# Mutating a helical minibinder against a Rhodobacterales response regulator

Our target was a response regulator from Rhodobacterales, or possibly one domain of it: MTAKVLLLEDDKGVRFTFEMALRDAGYDVTAVASCSEAISALSGIETGILILDLKIGEEMSLPVADYAALMRPDIPVVYITGSRLFTGGELFGLSRNIRWVLHKPVNLPDLVSMVDYVTGQSVTAEAS

Our starting design was a minibinder of 64 residues: MSFKEEIKKLVKEYKEAKKKGDVRRMIEVRKKILDVIREYIRDNGIGDDEVPALYLKVMELYSQ

This is the structural model for those sequences.
Amino acid sequence: MTAKVLLLEDDKGVRFTFEMALRDAGYDVTAVASCSEAISALSGIETGILILDLKIGEEMSLPVADYAALMRPDIPVVYITGSRLFTGGELFGLSRNIRWVLHKPVNLPDLVSMVDYVTGQSVTAEAS
Amino acid sequence: MSFKEEIKKLVKEYKEAKKKGDVRRMIEVRKKILDVIREYIRDNGIGDDEVPALYLKVMELYSQ
């Protein structure tokens, strides 16, 4: 089973580029541009990994990670950030489902490798 | 204090912490907001299928 990726990124070019790289690597990707879209998707779509750009427009995507911690704590969360505000690992204190933080600039092979790593570690029920 | 008023107060605290760059306080206030939401859900019998709409209304307060 290929893990399903939910990607939140508001920049159209970046969103398209990340989405295509992950699909080329064999992932089933849902890419959204807003925090509200991400929360709606988490409510109705099977999701194996949540990838959040930390800044979405004028706000932060922290509410999406909070929602995941409240309702979907089983889903690993990865942040992508250009911000230096969270350099001390503070995001890991928000919830236990935050697994990794990628700092911009992010190259596409590193993005794919991180997704491979995070989703590969969550495989615990394969023996049936 | 009503659920909406309590959330608005905490969102104001969050925005003040964000303006100051006080990352620890931002996270602390976010946790308090989650606790308030959990209590509201419990106290009012809000079903899992209703929680997304409730949470999206709370998020509208952040966009100010």
């Amino acid at each position: 089973m290929t893990a399903k990726v939910l990607l939140l990124e508001d920049d159209k070019g970046v969103r398209f580029t990340f989405e295509m790289a992950l699909r080329d690597a064999g992932y089933d990707v849902t890419a959204v541009a807003s925090c509200s879209e991400a929360i709606s998707a988490l409510s109705g779509i099977e999701t194996g990994i949540l990838i959040l750009d930390l800044k979405i427009g004028e706000e932060m995507s922290l509410p999406v990670a909070d929602y995941a911690a409240l309702m979907r704590p089983d889903i690993p969360v990865v942040y992508i950030t250009g911000s230096r505000l969270f350099t001390g690992g503070e995001l890991f204190g928000l919830s236990r489902n935050i697994r990794w933080v990628l700092h911009k600039p992010v190259n596409l092979p590193d993005l794919v490798s991180m997704v491979d790593y995070v989703t590969g570690q969550s495989v615990t029920a394969e023996a049936s | 204090m009503s659920f909406k008023e309590e959330i608005k107060k905490l969102v104001k605290e969050y925005k003040e912490a964000k303006k100051k760059g006080d990352v620890r306080r931002m996270i602390e206030v976010r946790k308090k907001i989650l606790d308030v939401i959990r209590e509201y859900i419990r106290d009012n019998g809000i079903g899992d299928d209703e929680v997304p709409a409730l949470y999206l209304k709370v998020m509208e307060l952040y966009s100010q």

Every structure here was computed, and whatever I call an effect on binding was a prediction, never a measurement.

Let me begin with the site, which the binder met with its second and third helices. Helix 2 ran from the target's Phe86, Glu90, Gly93 and Leu94 across to its Leu62, Pro63, Asp66 and Leu70, with a salt bridge between binder Arg30 and target Asp66. Helix 3 covered the target's Cys35, Ser36, Ile39 and Ser43, along with its Pro63, Tyr67 and Met71.

A script chose the mutations. Each mutant was made from, and compared with, the best design so far, which I will call the incumbent.

## Arg38 to Tyr

By the model's reckoning, the Arg38 to Tyr mutant was a weaker binder than the incumbent. The arginine, in helix 2, had rested against target Leu70. With tyrosine there, the binder could not be placed reliably, so I have no new contacts to offer. Perhaps a rigid ring fitted less easily than a flexible chain. The starting design stayed.

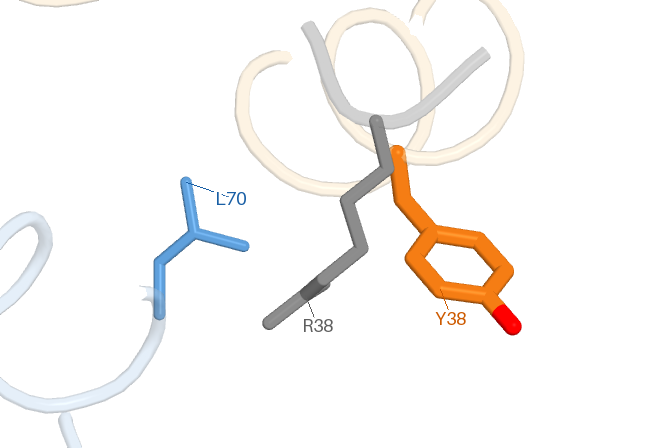
Binder Arg38 to Tyr beside target Leu70, with the old side chain in gray, the new one in orange and the target in blue. Throughout, dashed lines are the polar contacts of just the one model drawn; only those that persist from model to model count as bonds in the text.

## Val23 to Ala and Lys31 to Arg

Relative to the incumbent, Val23 to Ala with Lys31 to Arg was predicted to bind far better. Both positions lay in helix 2. Alanine kept the valine's contacts with target Phe86 and Glu90 and added Leu85, while arginine preserved the lysine's hydrogen bond to the backbone of target Gly93.

Now notice the neighbours. Binder Met26 gained target Leu85 and Phe86, and binder Ile27 gained target Gly93, although some packing elsewhere was lost. This end of the helix may have settled more snugly against the hydrophobic loop, but I cannot credit either mutation alone. Both were carried forward.

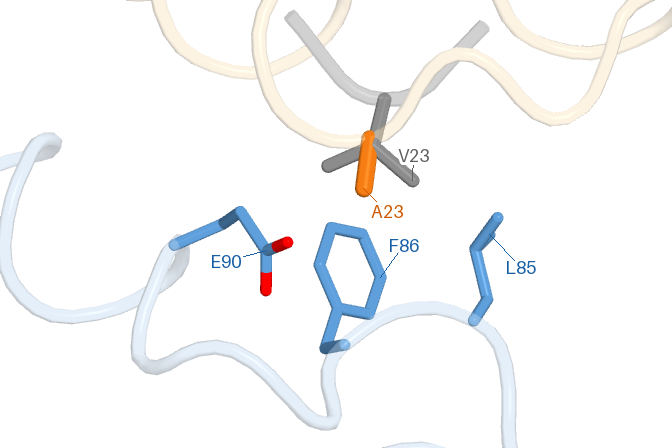
Binder Val23 to Ala, with target Leu85, Phe86 and Glu90.

## Tyr14 to Val

The sequence containing Tyr14 to Val bound the target far more loosely in the calculation. The tyrosine had reached from helix 1 to target Leu62, whereas valine made no lasting contact. Binder Ile37 also lost target Leu70, and gains elsewhere, such as binder Met26 meeting target Met60, evidently did not compensate. My reading is that the large ring both covered Leu62 and helped support the binder's helices. We kept Tyr14.

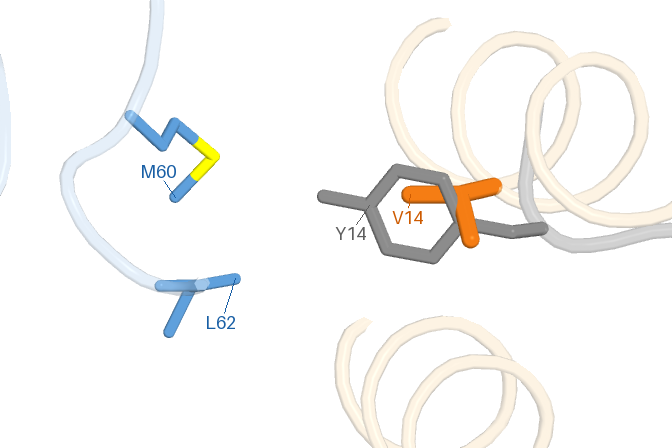
Binder Tyr14 to Val, with target Met60 and Leu62.

## Pro52 to Lys

If Pro52 to Lys went ahead, the prediction ran, the incumbent would be outperformed as a binder. Both side chains lay against target Tyr67 from helix 3, and the new packing appeared elsewhere, between binder Arg30 and target Asp66 and Leu94. The local contacts therefore explained little. Proline lacks a backbone amide hydrogen and constrains a helix, so replacing it may have let the binder seat itself better. Lys52 joined the incumbent.

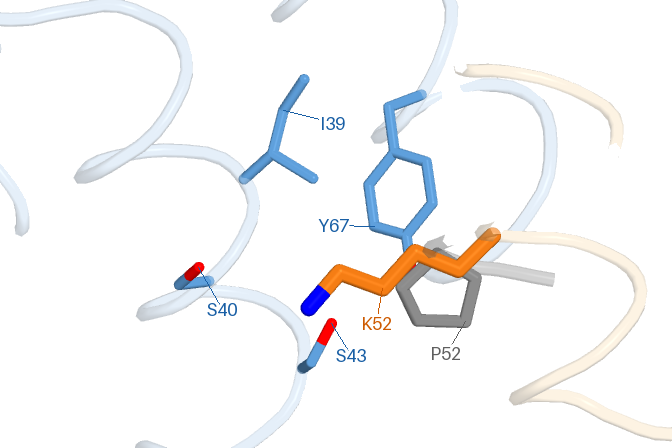
Binder Pro52 to Lys, with target Ile39, Ser40, Ser43 and Tyr67.

## Tyr40 to His, Tyr55 to His and Leu56 to Phe

With Tyr40 to His, Tyr55 to His and Leu56 to Phe, the modelled interaction was essentially undisturbed in strength. Position 40, in helix 2, had no regular partner on the target in either form. In helix 3, Tyr55 had touched target Pro63, Asp66, Tyr67 and Leu70 and hydrogen-bonded to Asp66. The smaller histidine gave up Leu70 and bonded to the backbone of Pro63 instead.

Next door, phenylalanine reached target Ser36 and Ile39, where the incumbent's leucine had no firm hold. Gains and losses may have cancelled, and the incumbent stood.

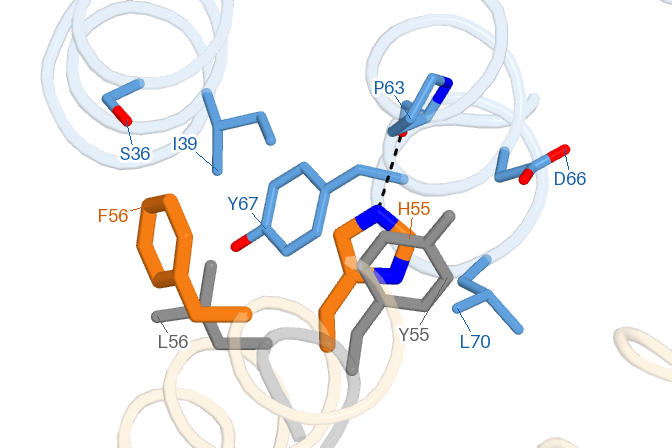
Binder Tyr55 to His and Leu56 to Phe, with target Ser36, Ile39, Pro63, Asp66, Tyr67 and Leu70.

## Leu34 to Val, Tyr55 to His and Leu56 to Phe

The model reckoned the mutant with Leu34 to Val, Tyr55 to His and Leu56 to Phe a stronger binder than the incumbent. Once again, His55 bonded to the backbone of target Pro63, and Phe56 covered target Ser36 and Ile39. In helix 2, valine retained the leucine's contacts with target Asp66 and Leu70 but no longer reached Leu94.

Compare this with the previous mutant: the only differences were Val34 and the retained Tyr40. Either the smaller residue at 34 eased the fit, or histidine at 40 had masked a benefit from helix 3, or both. All three mutations were adopted.

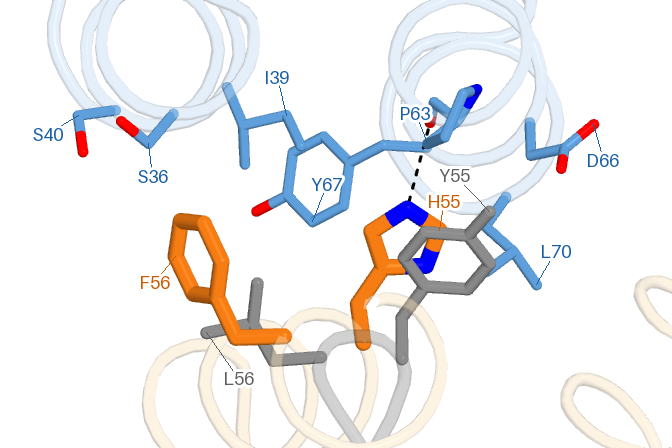
Binder Tyr55 to His and Leu56 to Phe, among target Ser36, Ile39, Ser40, Pro63, Asp66, Tyr67 and Leu70.

## Arg25 to Lys, Val34 to Leu and Phe56 to Met

Next to the incumbent, the combination of Arg25 to Lys, Val34 to Leu and Phe56 to Met was expected to bind far worse. Neither residue at 25, in helix 2, engaged the target consistently. Leu34 regained target Leu94, but binder Arg30 lost its packing on that residue and on target Pro63. Methionine at 56 let go of target Ser36 and Ile39.

Binder Lys18 did pick up target Met60, yet the missing ring and the altered Arg30 packing plausibly cost more. The three effects could not be separated, and none of the mutations was kept.

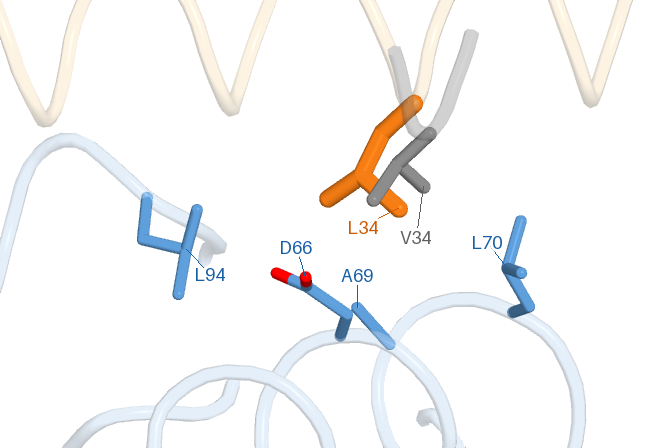
Binder Val34 to Leu, with target Asp66, Ala69, Leu70 and Leu94.

## Arg24 to Lys and Arg31 to Glu

As computed, the sequence containing Arg24 to Lys and Arg31 to Glu bound much more loosely. These helix 2 arginines had only grazed the target, Arg24 at its Glu90 and Arg31 at its Gly93 and Leu94, yet the mutant had no trustworthy bound structure. Such light contacts did not explain so large a loss. I suspect the charge reversal, since glutamate could not donate the hydrogen bond to Gly93 that we saw earlier. Both arginines remained.

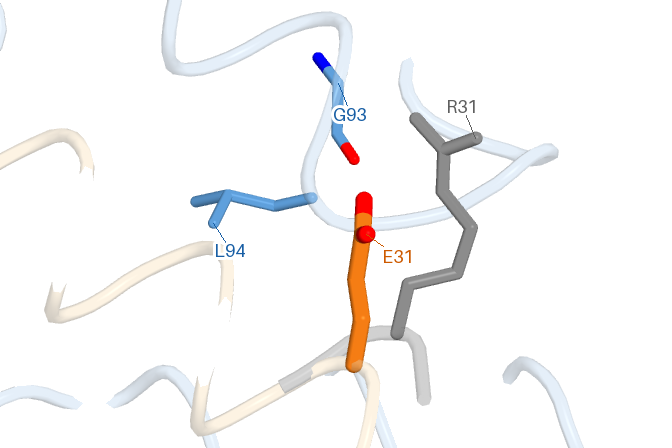
Binder Arg31 to Glu, with target Gly93 and Leu94.

## Met26 to Ile and Arg30 to Gln

Had Met26 to Ile and Arg30 to Gln gone ahead, the incumbent would have been by far the better predicted binder. In the middle of helix 2, Met26 had covered target Leu85 and Phe86. Arg30 had lain along target Leu62, Pro63 and Leu94 while pairing with Asp66.

No convincing complex emerged for the mutant. Glutamine lacked the charge for that salt bridge, and isoleucine lacked methionine's flexible reach, so either could have done the damage. We kept neither.

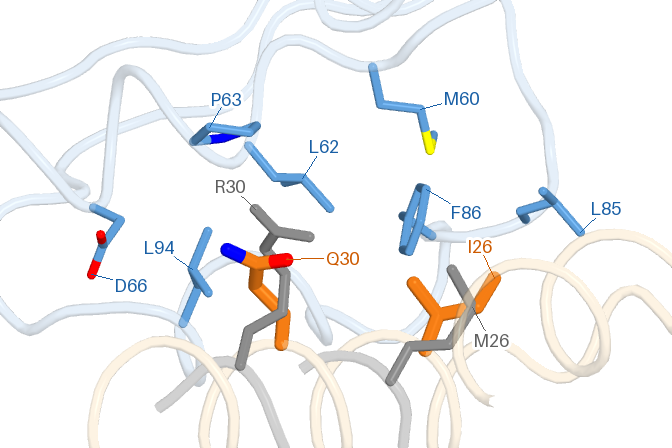
Binder Arg30 to Gln and Met26 to Ile, with target Met60, Leu62, Pro63, Asp66, Leu85, Phe86 and Leu94.

## Ala23 to Val and Arg30 to Leu

Owing to Ala23 to Val and Arg30 to Leu together, the predicted interaction was badly undermined. Ala23 had sat against target Leu85, Phe86 and Glu90, and Arg30 had bridged to target Asp66. The mutant's placement was too uncertain to read new contacts. Leucine could mimic part of arginine's greasy stem but offered the aspartate no partner, and losing Arg30 was what this mutant shared with the previous one. The incumbent held.

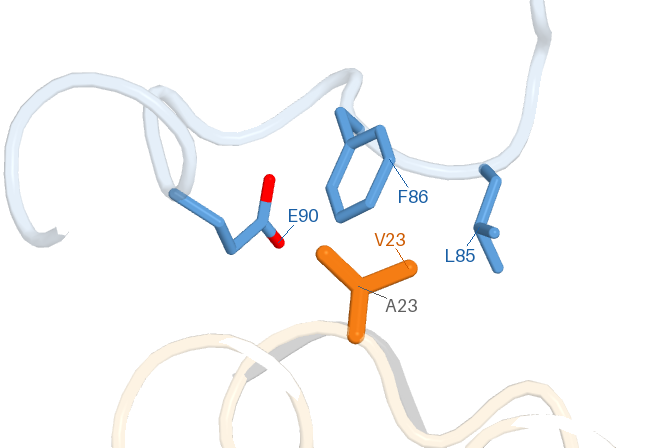
Binder Ala23 to Val, laid onto the earlier design's pose, with target Leu85, Phe86 and Glu90.

## Arg38 to Lys and His55 to Phe

In the model's estimate, the mutant with Arg38 to Lys and His55 to Phe was a weaker binder than the incumbent. Lysine leaned on target Leu70 as arginine had. Phenylalanine kept target Asp66 and Tyr67 and added packing on Ile39 and Pro63, but it could not make the histidine's hydrogen bond to the Pro63 backbone.

Meanwhile, binder Arg30 slipped from target Pro63, and binder Lys52 from target Ile39. The extra hydrophobic contact apparently did not repay those losses, though the lysine may have shared the blame. Arg38 and His55 stayed.

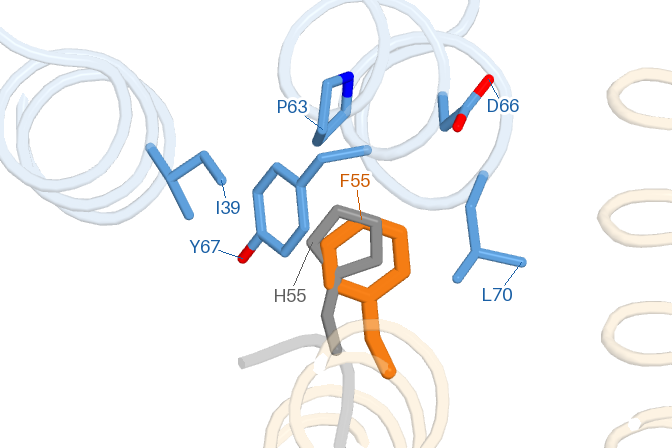
Binder His55 to Phe, with target Ile39, Pro63, Asp66, Tyr67 and Leu70.

## Ile27 to Asn and Val51 to Trp

Relative to the incumbent, Ile27 to Asn with Val51 to Trp was predicted to bind much worse. Ile27, in helix 2, had nestled among target Phe86, Glu90, Gly93 and Leu94, and Val51, in helix 3, had touched target Met71. The mutant found no dependable position on the target. A polar amide may have suited the first patch poorly, or tryptophan may have overfilled the second. Both mutations were dropped.

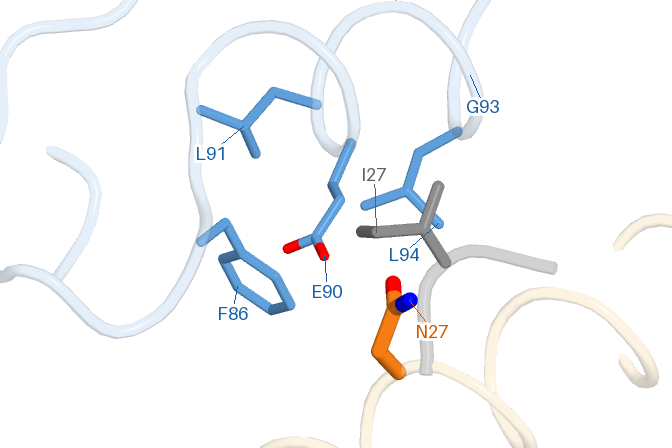
Binder Ile27 to Asn, with target Phe86, Glu90, Leu91, Gly93 and Leu94.

## Ala23 to Ile and Arg31 to Phe

The sequence containing Ala23 to Ile and Arg31 to Phe bound far more loosely in the model. Where arginine had only brushed the target, phenylalanine packed against its Leu94, Ser95 and Arg96. Binder Arg30 gained a hydrogen bond to the backbone of target Leu94, and binder Asp35 formed a salt bridge with target Arg96.

But consider the price. Binder Arg38 came close to that same positive Arg96. Ile23 lost the alanine's contacts, binder Met26 left target Leu85 and Phe86, and binder Ile27 left Phe86 too. I infer that helix 2 had traded the hydrophobic loop for a poorer foothold. The incumbent was unchanged.

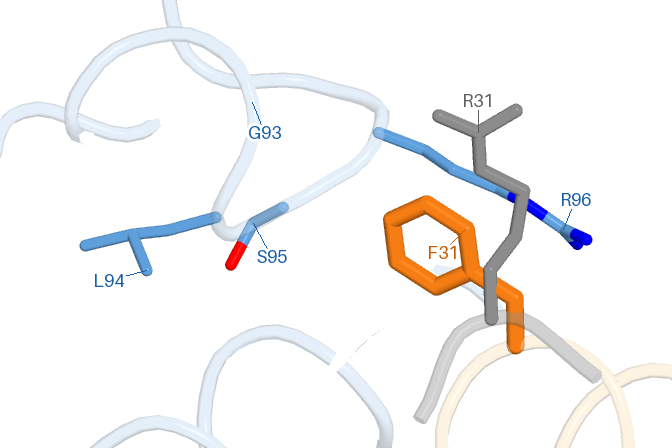
Binder Arg31 to Phe, with target Gly93, Leu94, Ser95 and Arg96.

## Lys18 to Glu and Ser63 to Arg

If Lys18 to Glu and Ser63 to Arg went ahead, the incumbent was expected to be outperformed. Position 18, in helix 1, only skimmed target Met60 before and after. At the end of helix 3, however, serine had made no stable contact, and the longer arginine formed a salt bridge with target Glu59. Binder Arg30 also regained packing on target Asp66. The new charge pair seemed the likelier cause, although it was never tested alone. Both mutations were carried forward.

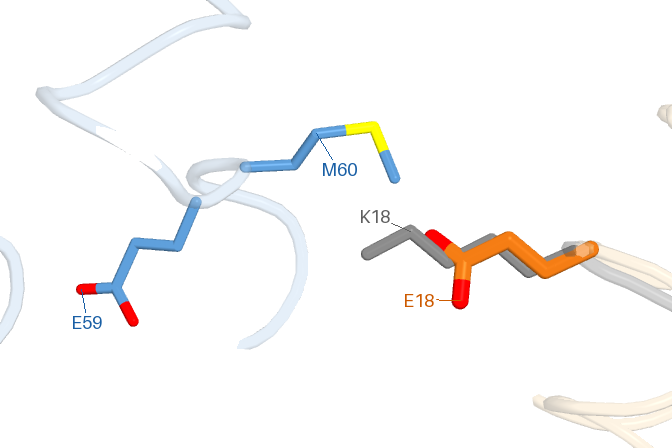
Binder Lys18 to Glu, with target Glu59 and Met60.

## Ala23 to Val

Ala23 to Val by itself left the computed interaction about as strong as before. Valine touched target Leu85, Phe86 and Glu90, just as alanine had. Binder Met26 lost target Leu85, while binder Arg38 and Ile41 gained target Leu70. We kept alanine.

This helps us reread two earlier pairs. It suggested that Arg30 to Leu had caused the loss in one, and that Lys31 to Arg may have driven the gain in the other, although the surrounding sequence had changed since then.

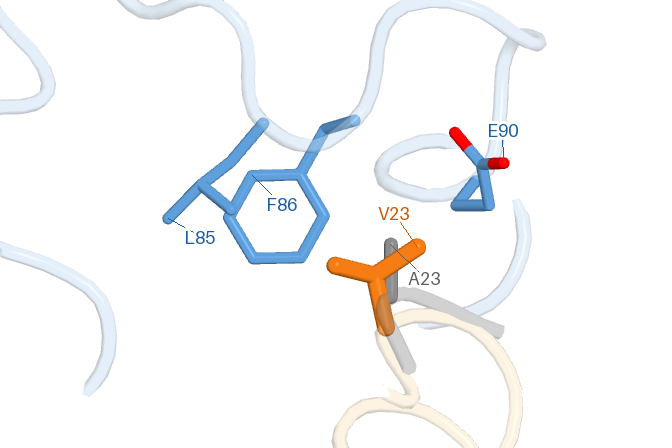
Binder Ala23 to Val, facing target Leu85, Phe86 and Glu90.

## Arg24 to Pro

By the model's reckoning, the Arg24 to Pro mutant was about as good a binder as the incumbent. Arginine had scarcely reached target Glu90, while proline packed against it. Proline is often tolerated near the start of a helix, which may be why helix 2 accepted it here. With no clear gain, Arg24 stayed.

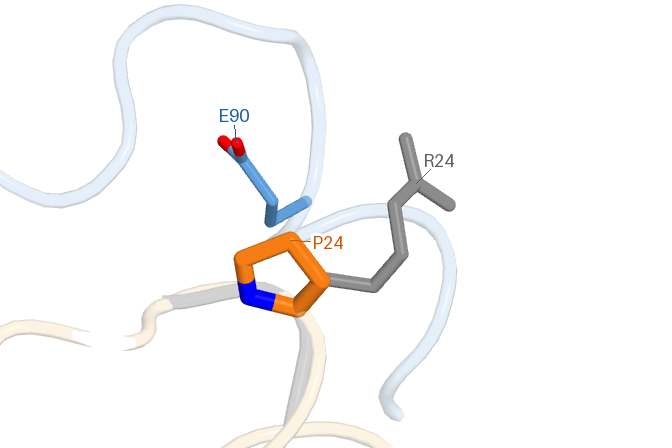
Binder Arg24 to Pro, with target Glu90.

## The final design

The best design overall carried Lys18 to Glu, Val23 to Ala, Lys31 to Arg, Leu34 to Val, Pro52 to Lys, Tyr55 to His, Leu56 to Phe and Ser63 to Arg. It was predicted to bind far better than the start, with a confidently modelled interface.

Its sequence was: MSFKEEIKKLVKEYKEAEKKGDARRMIEVRRKIVDVIREYIRDNGIGDDEVKALHFKVMELYRQ

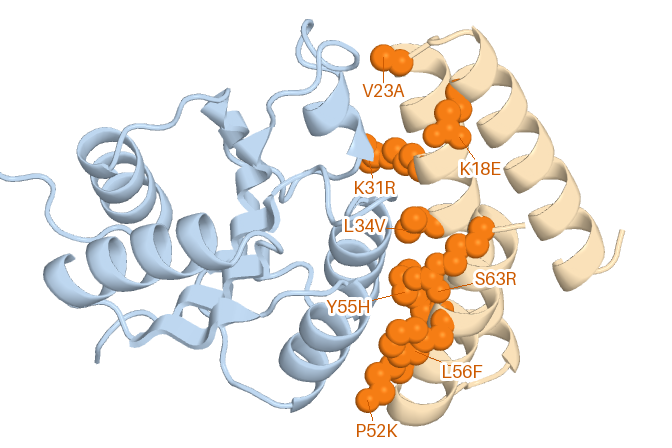
The whole final complex, with the target in pale blue, the binder in pale orange and the side chains that differ from the start as orange spheres.

## What this target wanted from a binder

So what should you take home? Along binder helix 2, the predictions favored alanine or valine at 23, followed by hydrophobic Met26 and Ile27, to cover the patch around target Leu85, Phe86 and Leu94. They favored arginine at 30, offering both packing and a charge for target Asp66, and a hydrogen-bond donor at 31, probably best an arginine, for the backbone of target Gly93. A compact Val34 sat against target Leu70 and Arg38 bonded to the backbone of target Ala69, while helix 1 did much better with tyrosine than valine at 14.

Along helix 3, the favored design placed Asp48 and Val51 on target Met71, with Lys52 hydrogen-bonded to target Ser43. It had a ring able to donate a hydrogen bond at 55, hydrophobic Phe56 and Met59 over target Ile39, and Arg63 paired with target Glu59.

The predictions argued against tyrosine at binder position 38 and proline at 52. Less certainly, because the mutations came in groups, they argued against replacing Arg30, a polar residue at 27, an acid or aromatic ring at 31, great bulk at 51 and a purely hydrophobic ring at 55. Above all, they favored covering the target's hydrophobic loop while keeping the salt bridge to its Asp66.